# Side-chain replacements in a minibinder against a Phocaeicola HAD hydrolase

The target was a family IB HAD phosphoserine phosphatase-like hydrolase from Phocaeicola, or possibly one domain of it.

Target sequence: MENEDKYFLIDICGTLYQSNTTFDFIRYFFSEKPWYIRLNGLRKNKLFRFCNAKAFEYLGFDCLRFLLIRHLKGYSKKHLSDMAHIFYNEYLVTVINRPVIDIIEAKRKEGVRLILVSATLDMIAKEVSERLGIPDVFSSHLSYDKQNVCLGRLKIDLLGNKANCLKSSNILEPYYGTITDNYSDLELILKSENSYVVVTDKQHQNKWEYLLKNNRYNHSFVLV

Starting 64-residue minibinder: DEREELREDLLWFVAELIEVLEEQQAERAADADDDDDDDDDAEKTRRIARMLAIARAVQRVLRQ

Computed backbone of the complex, before any changes:
């Protein structure tokens, strides 16, 4: 086997923390800004949500997410890192999924190689990496100019792109394991020998049981 | 009226989206000679152009 390393792939949003961390980061700092209030109002409209979902499905554009990130334009890398530190210590610590943390620590004791794999922003993923002692991270990355000022767009986008990023870094299937709550990670689970599926209720678990009906590998559910 | 307010919010959203997409399109055009045979890069460029066309069409409809 060319893949001798045992990689355990760990999702951040909804898995380690009860949070959509990019959205919640922006809400935490900008909830009273007029532009945020407008976008948040649009987000609640059913037709808008349908069209935004179809743009992502057919063209790969989550337009709401793009515009939320656009409003980070003009912030320095250091300023955004400081904001991520505040966001982690004031908010994310309050929504930790403790059962998931226990699984991660058990895997660490087994000596498997832990990897964070998330579409969240680089400065948020860095805080999680440092707090949990998981130095191997794949995340979305903001683009900066030569003066380290955010350009309001992504240089690297992991949304819908996790498997490709892993392959490009020579992290090859089958993976030792995956832990996630997100249906978009179904592909990673099906390529993982030992998966943990994080669920919030029985209906959530039932949908996953249907999706995993023909899984050739091992999986179990984590109720949070 | 709530419909007129929604229309104004959508016009604002679409104008912002067009601006972001135009910036991305210009950036990719400036980098085009780096990776001529990459099918993923060409597909991303095509998707940006298609999303721009849709956004501009939506903008025209909302202005009527």
């Amino acid at each position: 086997m060319e893949n001798e390393d045992k990689y355990f792939l760990i999702d951040i949003c909804g898995t380690l923390y009860q949070s959509n961390t990019t959205f919640d980061f922006i809400r935490y700092f900008f909830s009273e800004k007029p532009w945020y209030i407008r976008l948040n109002g649009l987000r609640k409209n059913k037709l808008f949500r349908f069209c935004n979902a179809k743009a992502f499905e057919y063209l790969g554009f989550d337009c709401l997410r793009f515009l939320l990130i656009r409003h980070l334009k003009g912030y320095s890398k250091k300023h955004l890192s400081d904001m991520a530190h505040i966001f982690y210590n004031e908010y994310l610590v309050t929504v930790i999924n403790r059962p998931v943390i226990d699984i991660i620590e058990a895997k660490r004791k087994e000596g498997v190689r832990l990897i964070l794999v998330s579409a969240t922003l680089d400065m948020i993923a860095k805080e999680v990496s440092e707090r949990l002692g998981i130095p191997d991270v794949f995340s979305s990355h903001l683009s900066y100019d030569k003066q380290n000022v955010c350009l309001g767009r992504l240089k690297i986008d992991l949304l819908g792109n996790k498997a490709n990023c892993l392959k490009s870094s020579n992290i090859l299937e089958p993976y030792y394991g995956t832990i996630t709550d997100n249906y978009s990670d179904l592909e990673l689970i099906l390529k993982s020998e030992n998966s943990y599926v994080v669920v919030t209720d029985k209906q959530h678990q039932n949908k996953w049981e249907y999706l995993l009906k023909n899984n050739r590998y091992n999986h179990s559910f984590v109720l949070v | 009226d709530e419909r007129e307010e929604l229309r104004e919010d959508l016009l604002w959203f679409v104008a912002e989206l067009i601006e972001v997409l135009e910036e991305q399109q210009a950036e990719r055009a400036a980098d085009a000679d780096d990776d001529d045979d990459d099918d993923d890069d060409a597909e991303k460029t095509r998707r940006i152009a298609r999303m721009l066309a849709i956004a501009r069409a939506v903008q025209r409809v909302l202005r009527q």

Nothing was measured experimentally; all structures and effects on binding were predicted by a model.

## 1. F13P/E23Y

Binder F13 lay against a hydrophobic target patch of L39, L42, F48, C63 and L67, while E23 formed salt bridges with target R70, K73 and R153. With F13P/E23Y applied, predicted binding was greatly reduced from the start. No reliable pose emerged. Proline probably disrupted the first helix, and tyrosine removed a complementary charge.

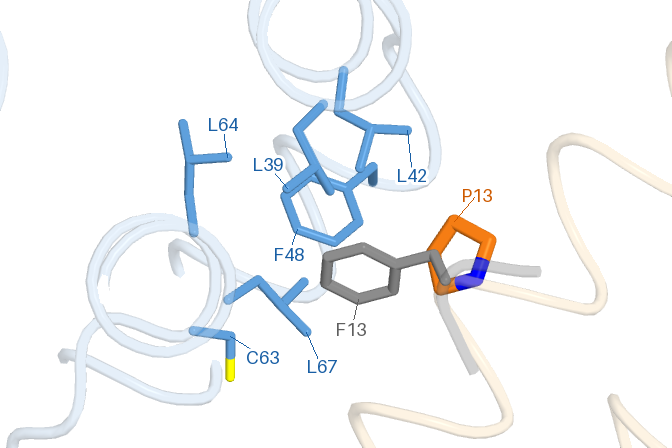
F13P beside target L39, L42, F48 and L67, with the old side chain gray, the new one orange and target residues blue. Dashes in these pictures mark polar contacts in a single prediction; only those that persist from model to model count as bonds in the text.

## 2. E16Q/L17Q/M51I

Binder E16 touched target L67, L17 touched C63, and M51, on the second helix, met L59, F61 and C63. For this mutant, computed affinity declined sharply. The binder could not be placed with confidence. A polar glutamine at the hydrophobic position 17 was a plausible cause, though not isolated.

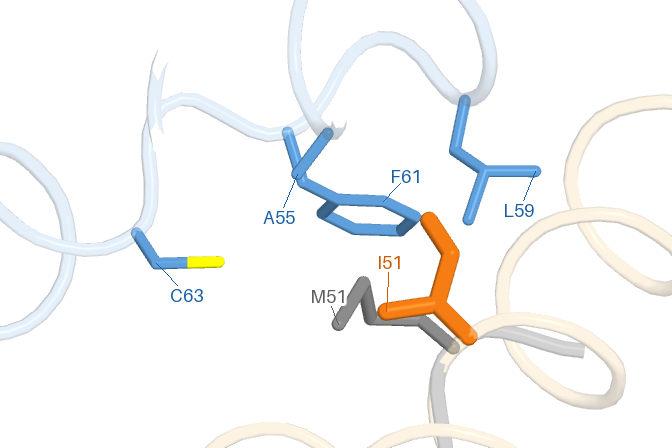
M51I, overlaid on the earlier pose, near target A55, L59, F61 and C63.

## 3. L6K

Binder L6 only grazed target L42 and N45. Following L6K, the binder was predicted to bind far more weakly. The lysine found no stable partner, and contacts elsewhere rearranged, with binder F13 losing target L39 and E23 losing K73. The marginal contacts of L6 did not explain so large an effect.

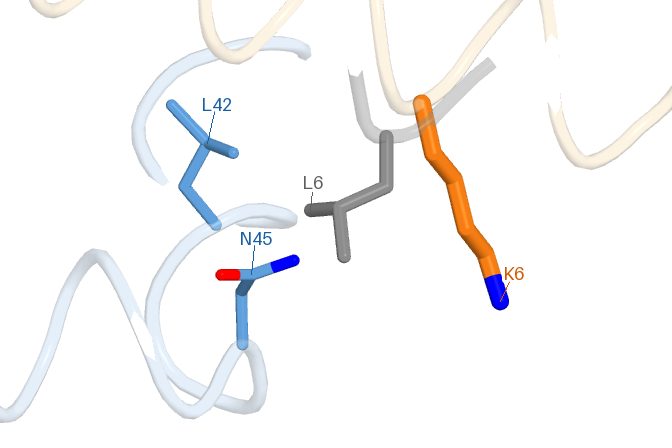
L6K beside target L42 and N45.

## 4. E27A/I48L/M51F

Binder E27 paired with target R153, I48 rested on F61, and M51 contacted L59, F61 and C63. The mutant was modelled as a looser binder than the running best. L48 and F51 kept those partners and F51 added target A55, but A27 scarcely reached R153, and binder W12 lost target W35 and H71. The missing salt bridge or the bulkier ring may have been responsible.

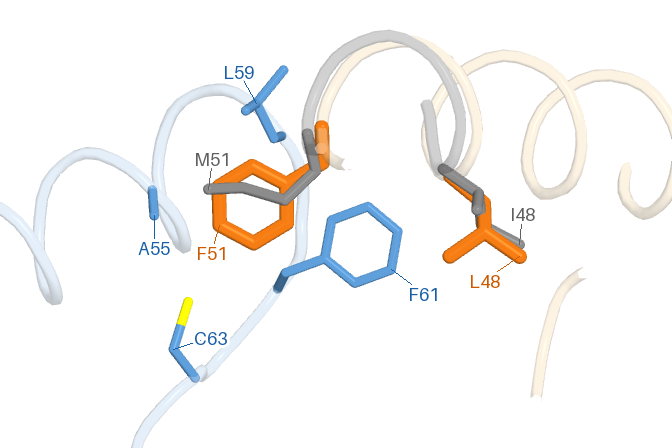
M51F and I48L with target A55, L59, F61 and C63.

## 5. W12E/R47K

Binder W12 sat among target W35, R38, L39 and H71, and R47 leaned on F61. With both replacements applied, expected binding was much reduced. E12 held no lasting contact, K47 moved to target Y58, and the pose shifted. Loss of the broad indole surface probably removed an anchor.

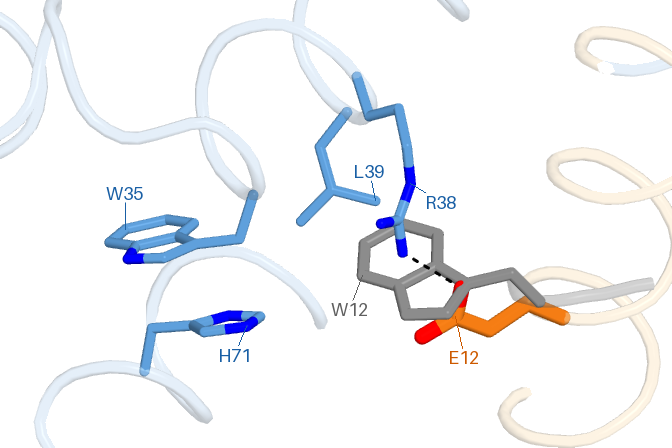
W12E with target W35, R38, L39 and H71.

## 6. V20A

Binder V20 rested against target R70. For the V20A mutant, predicted affinity improved, and it became the running best. Binder A20, L17 and L21 all gained contact with target F66, and L17 also reached L67. The smaller side chain apparently let the helix settle closer, outweighing losses that included the bridge from binder E23 to target R153.

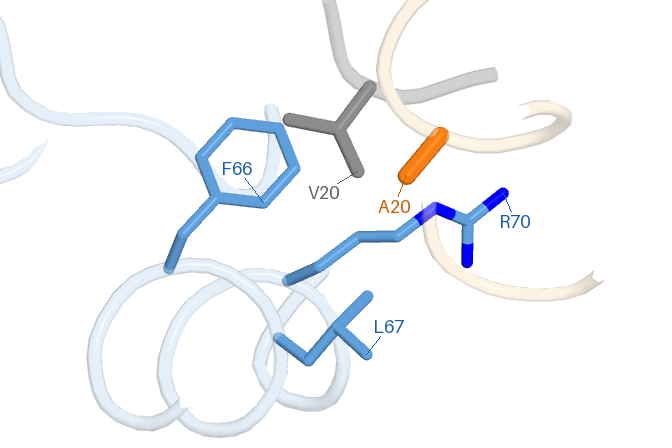
V20A beside target F66, L67 and R70.

## 7. L17D/I54V

In the V20A design, binder L17 contacted target C63, F66 and L67, and I54 touched L59. Following L17D/I54V, modelled binding was far weaker. V54 retained L59, whereas D17 touched only target F61. The cost of placing a carboxylate against a hydrophobic surface was the likeliest explanation.

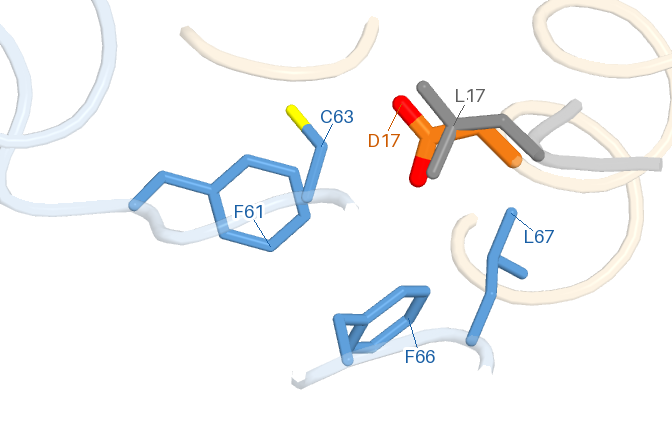
L17D with target F61, C63, F66 and L67.

## 8. F13D/Q24K

Binder F13 occupied its hydrophobic patch, and Q24 lay against target F66 and R153. The mutant was predicted to be far looser than the running best. Its placement was uncertain. Aspartate presumably suited the nonpolar patch poorly, and lysine may have been repelled by R153.

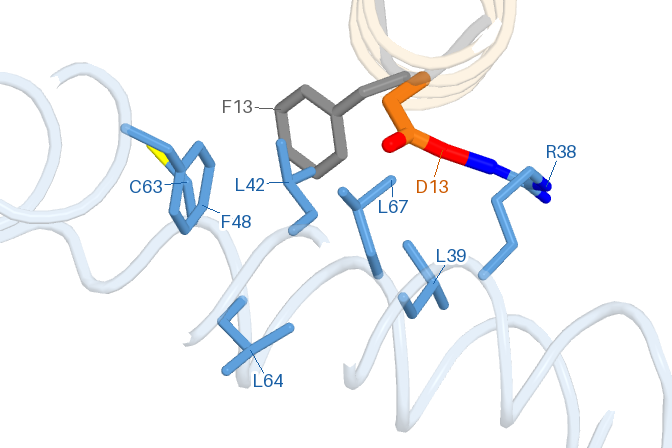
F13D among target residues including L39, L42, F48 and L67.

## 9. L17R/Q24I

Binder L17 met target C63, F66 and L67, while Q24 met F66 and R153. With L17R/Q24I applied, computed binding was severely reduced. No dependable complex resulted. Together with the aspartate mutant, this suggested that position 17 tolerated neither charge, although both mutants carried a second replacement.

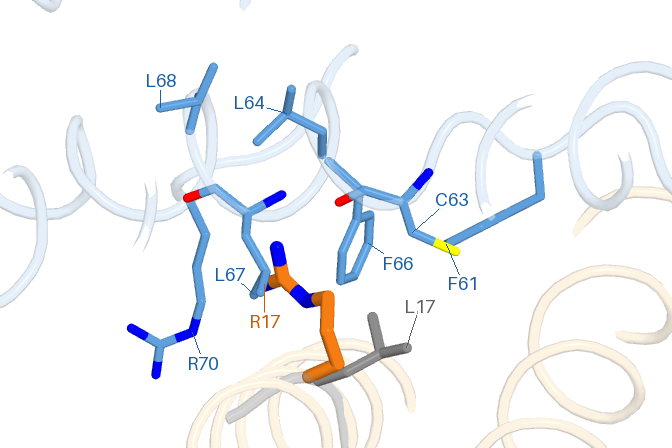
L17R, overlaid on the earlier pose, near target F61, C63, F66 and L67.

## 10. F13S

The ring of binder F13 spanned target L39, L42, F48, C63 and L67. For F13S, predicted affinity declined. Serine only brushed L42 and L67, and binder L17 exchanged target L67 for F61. A small polar group was probably a poor match for this patch.

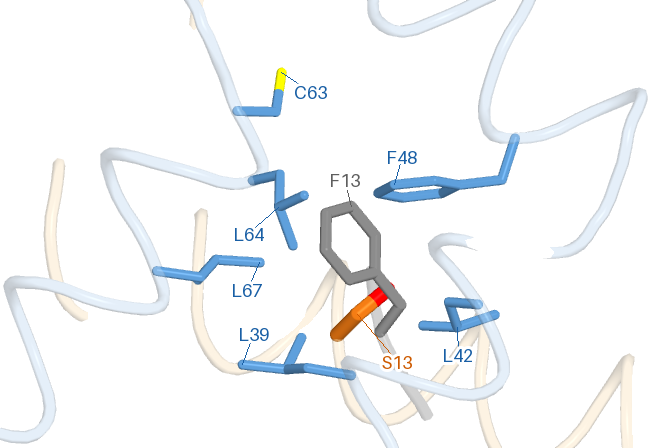
F13S with target L39, L42, F48, C63, L64 and L67.

## 11. L17Y/L21M

Binder L17 touched target C63, F66 and L67, and L21 touched F61 and F66. Following both replacements, the binder was expected to bind much more weakly. Y17 kept the leucine's partners and added F61, while M21 kept only F66. These contacts did not account for the decline; tyrosine may have been too bulky or buried its hydroxyl unfavorably.

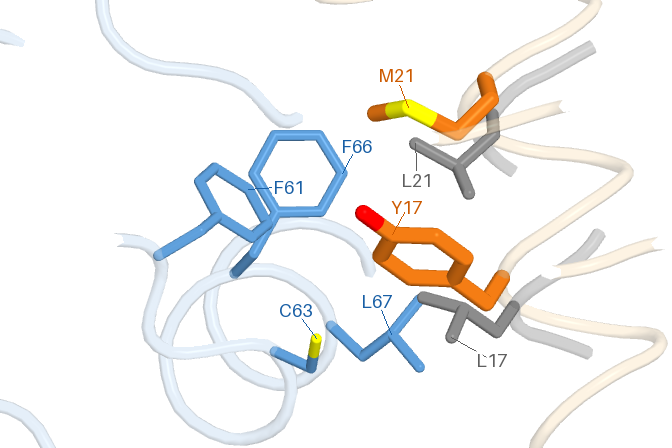
L17Y and L21M with target F61, C63, F66 and L67.

## 12. E23R

Binder E23 formed salt bridges with target R70 and K73. The E23R mutant was computed to bind far more loosely than the running best. The model found no convincing pose. This lone charge reversal most likely turned attraction to the basic target residues into repulsion.

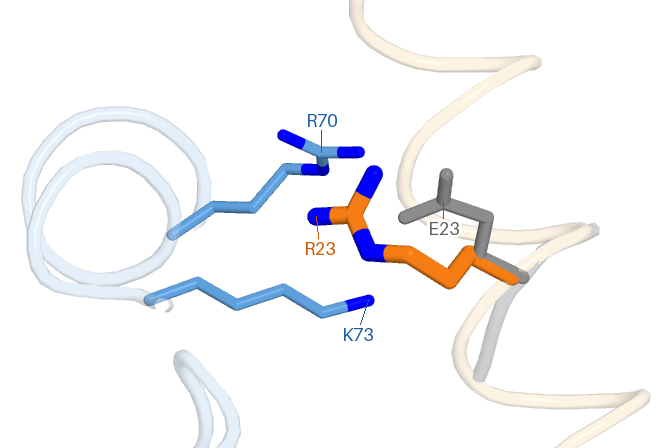
E23R, overlaid on the earlier pose, beside target R70 and K73.

## 13. L10F/F13L

Binder L10 touched target L42, part of the patch covered by F13. With L10F/F13L applied, predicted binding was roughly maintained, and the pair was not carried forward. L13 retained target L42, F48 and L67, while F10 reached L42, L47 and F48. Either leucine sufficed at position 13 or the new ring compensated for it.

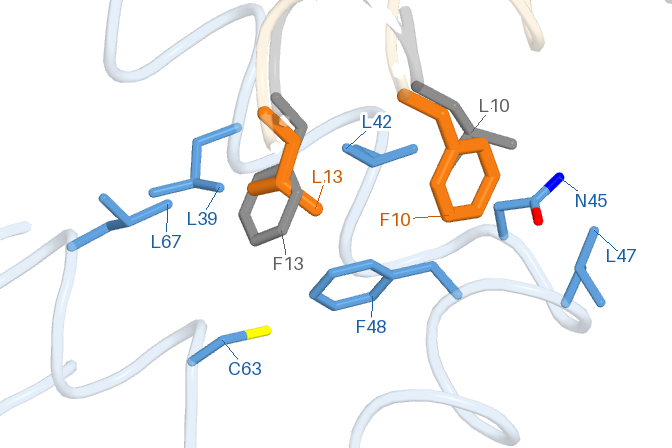
F13L and L10F among target residues including L42, L47, F48 and L67.

## 14. L10H/A20L/R28P

Binder L10 contacted target L42, A20 fitted against F66 and R70, and R28 lay near the similarly charged R153. For this mutant, modelled affinity fell steeply. No binding mode was well defined. Leucine may have undone the close approach at position 20, but a helix-breaking proline or the more polar histidine could also have contributed.

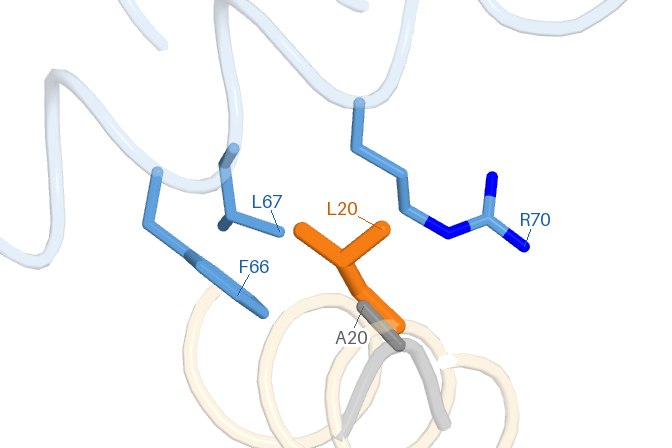
A20L, overlaid on the earlier pose, near target F66, L67 and R70.

## 15. D1G

Binder D1, in the terminal loop, had no persistent target contact. Following D1G, the binder was predicted to bind about as strongly as before, and the replacement was not kept. Glycine also stayed clear of the target, consistent with a position outside the interface.

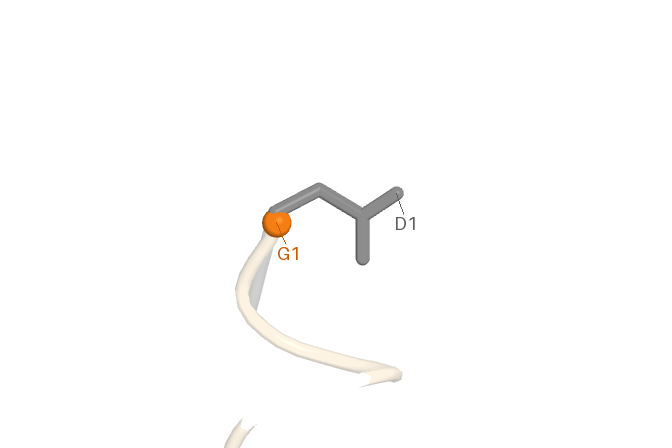
D1G, with no target residue near enough to be drawn.

## 16. D9S/F13A/E16T

Binder D9 bridged to target R38 and touched L42, F13 covered the hydrophobic patch, and E16 lay on L67. The mutant was predicted to be tighter than the running best and replaced it. S9 contacted R38 and L42, T16 kept L67, and A13 only skimmed L42 and L67. Binder W12 regained target H71, and L17 traded L67 for F61.

No replacement could be credited alone, but the phenylalanine was evidently dispensable in this setting. Smaller side chains along one helical face may have seated better together, with alanine keeping position 13 nonpolar where serine had not.

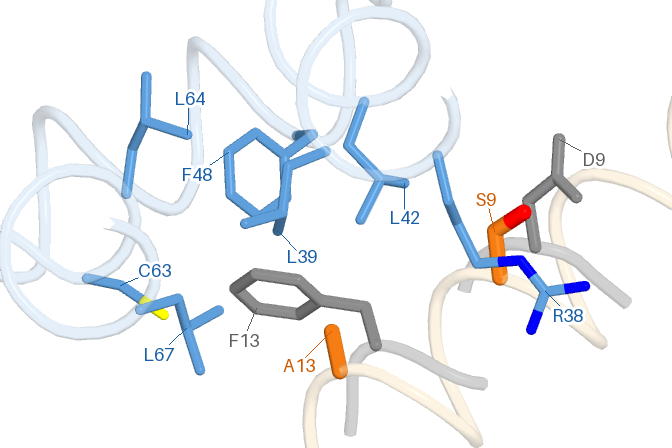
F13A and D9S among target residues including R38, L39, L42 and L67.

## 17. S9F/W12Y/Q24M

In the new running best, binder S9 touched target R38 and L42, W12 met W35, R38, L39 and H71, and Q24 touched R153. With these replacements applied, expected binding was greatly reduced. The pose shifted: F9 kept only L42, Y12 lay on target L67 and hydrogen-bonded to H71, and M24 stayed on R153. Added bulk at position 9 or loss of the tryptophan probably displaced the helix.

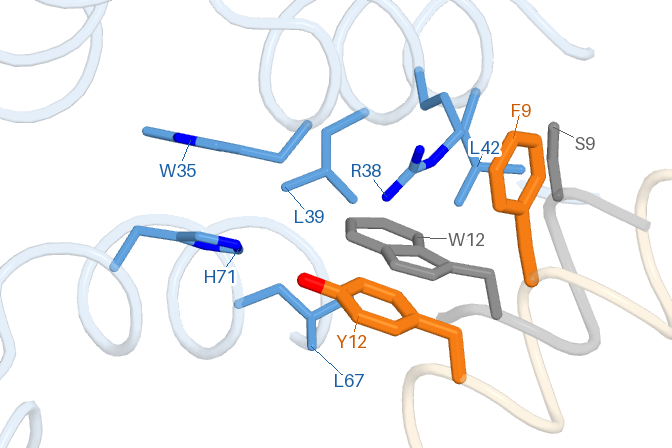
W12Y and S9F with target W35, R38, L39, L42, L67 and H71.

## 18. E27D/M51L

Binder E27 formed a salt bridge with target R153, and M51 rested on F61. For E27D/M51L, computed affinity improved, and both replacements were kept. D27 and L51 had the same partners as their predecessors, so the contacts left the gain unexplained. Shorter, less flexible side chains may have been less costly to order on binding.

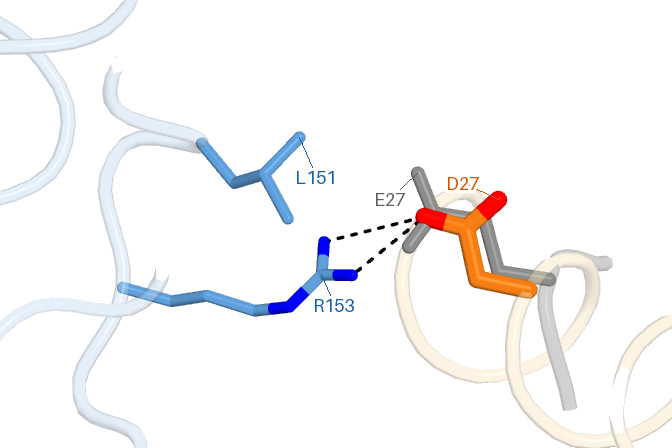
E27D beside target L151 and R153.

## Final design and target preferences

The best design overall carried D9S/F13A/E16T/V20A/E27D/M51L. It was predicted to bind far better than the start, with a confidently modelled interface.

Final sequence: DEREELRESLLWAVATLIEALEEQQADRAADADDDDDDDDDAEKTRRIARLLAIARAVQRVLRQ

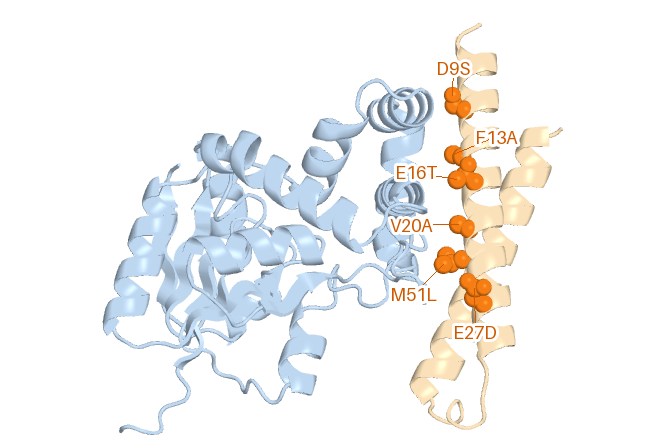
The final complex, with the target pale blue, the binder pale orange and side chains that differ from the start as orange spheres.

The predictions favored a first helix anchored by tryptophan at binder position 12, against target W35, R38, L39 and H71, and by leucine at 17, against F61 and F66. They also favored small residues nearby: alanine at 20, facing target F66 and R70, and the combination of serine at 9, alanine at 13 and threonine at 16. Acidic residues at binder positions 23 and 27 complemented target R70, K73 and R153. On the second helix, aliphatic L51 and I54 covered target F61 and L59.

The predictions disfavored lysine at binder position 6, serine at 13 and arginine at 23, each tested alone. Combined replacements also argued, less directly, against removing W12, placing charged, polar or larger residues at 17, putting aspartate at 13, adding bulk at 9 or 20, and introducing proline into the first helix.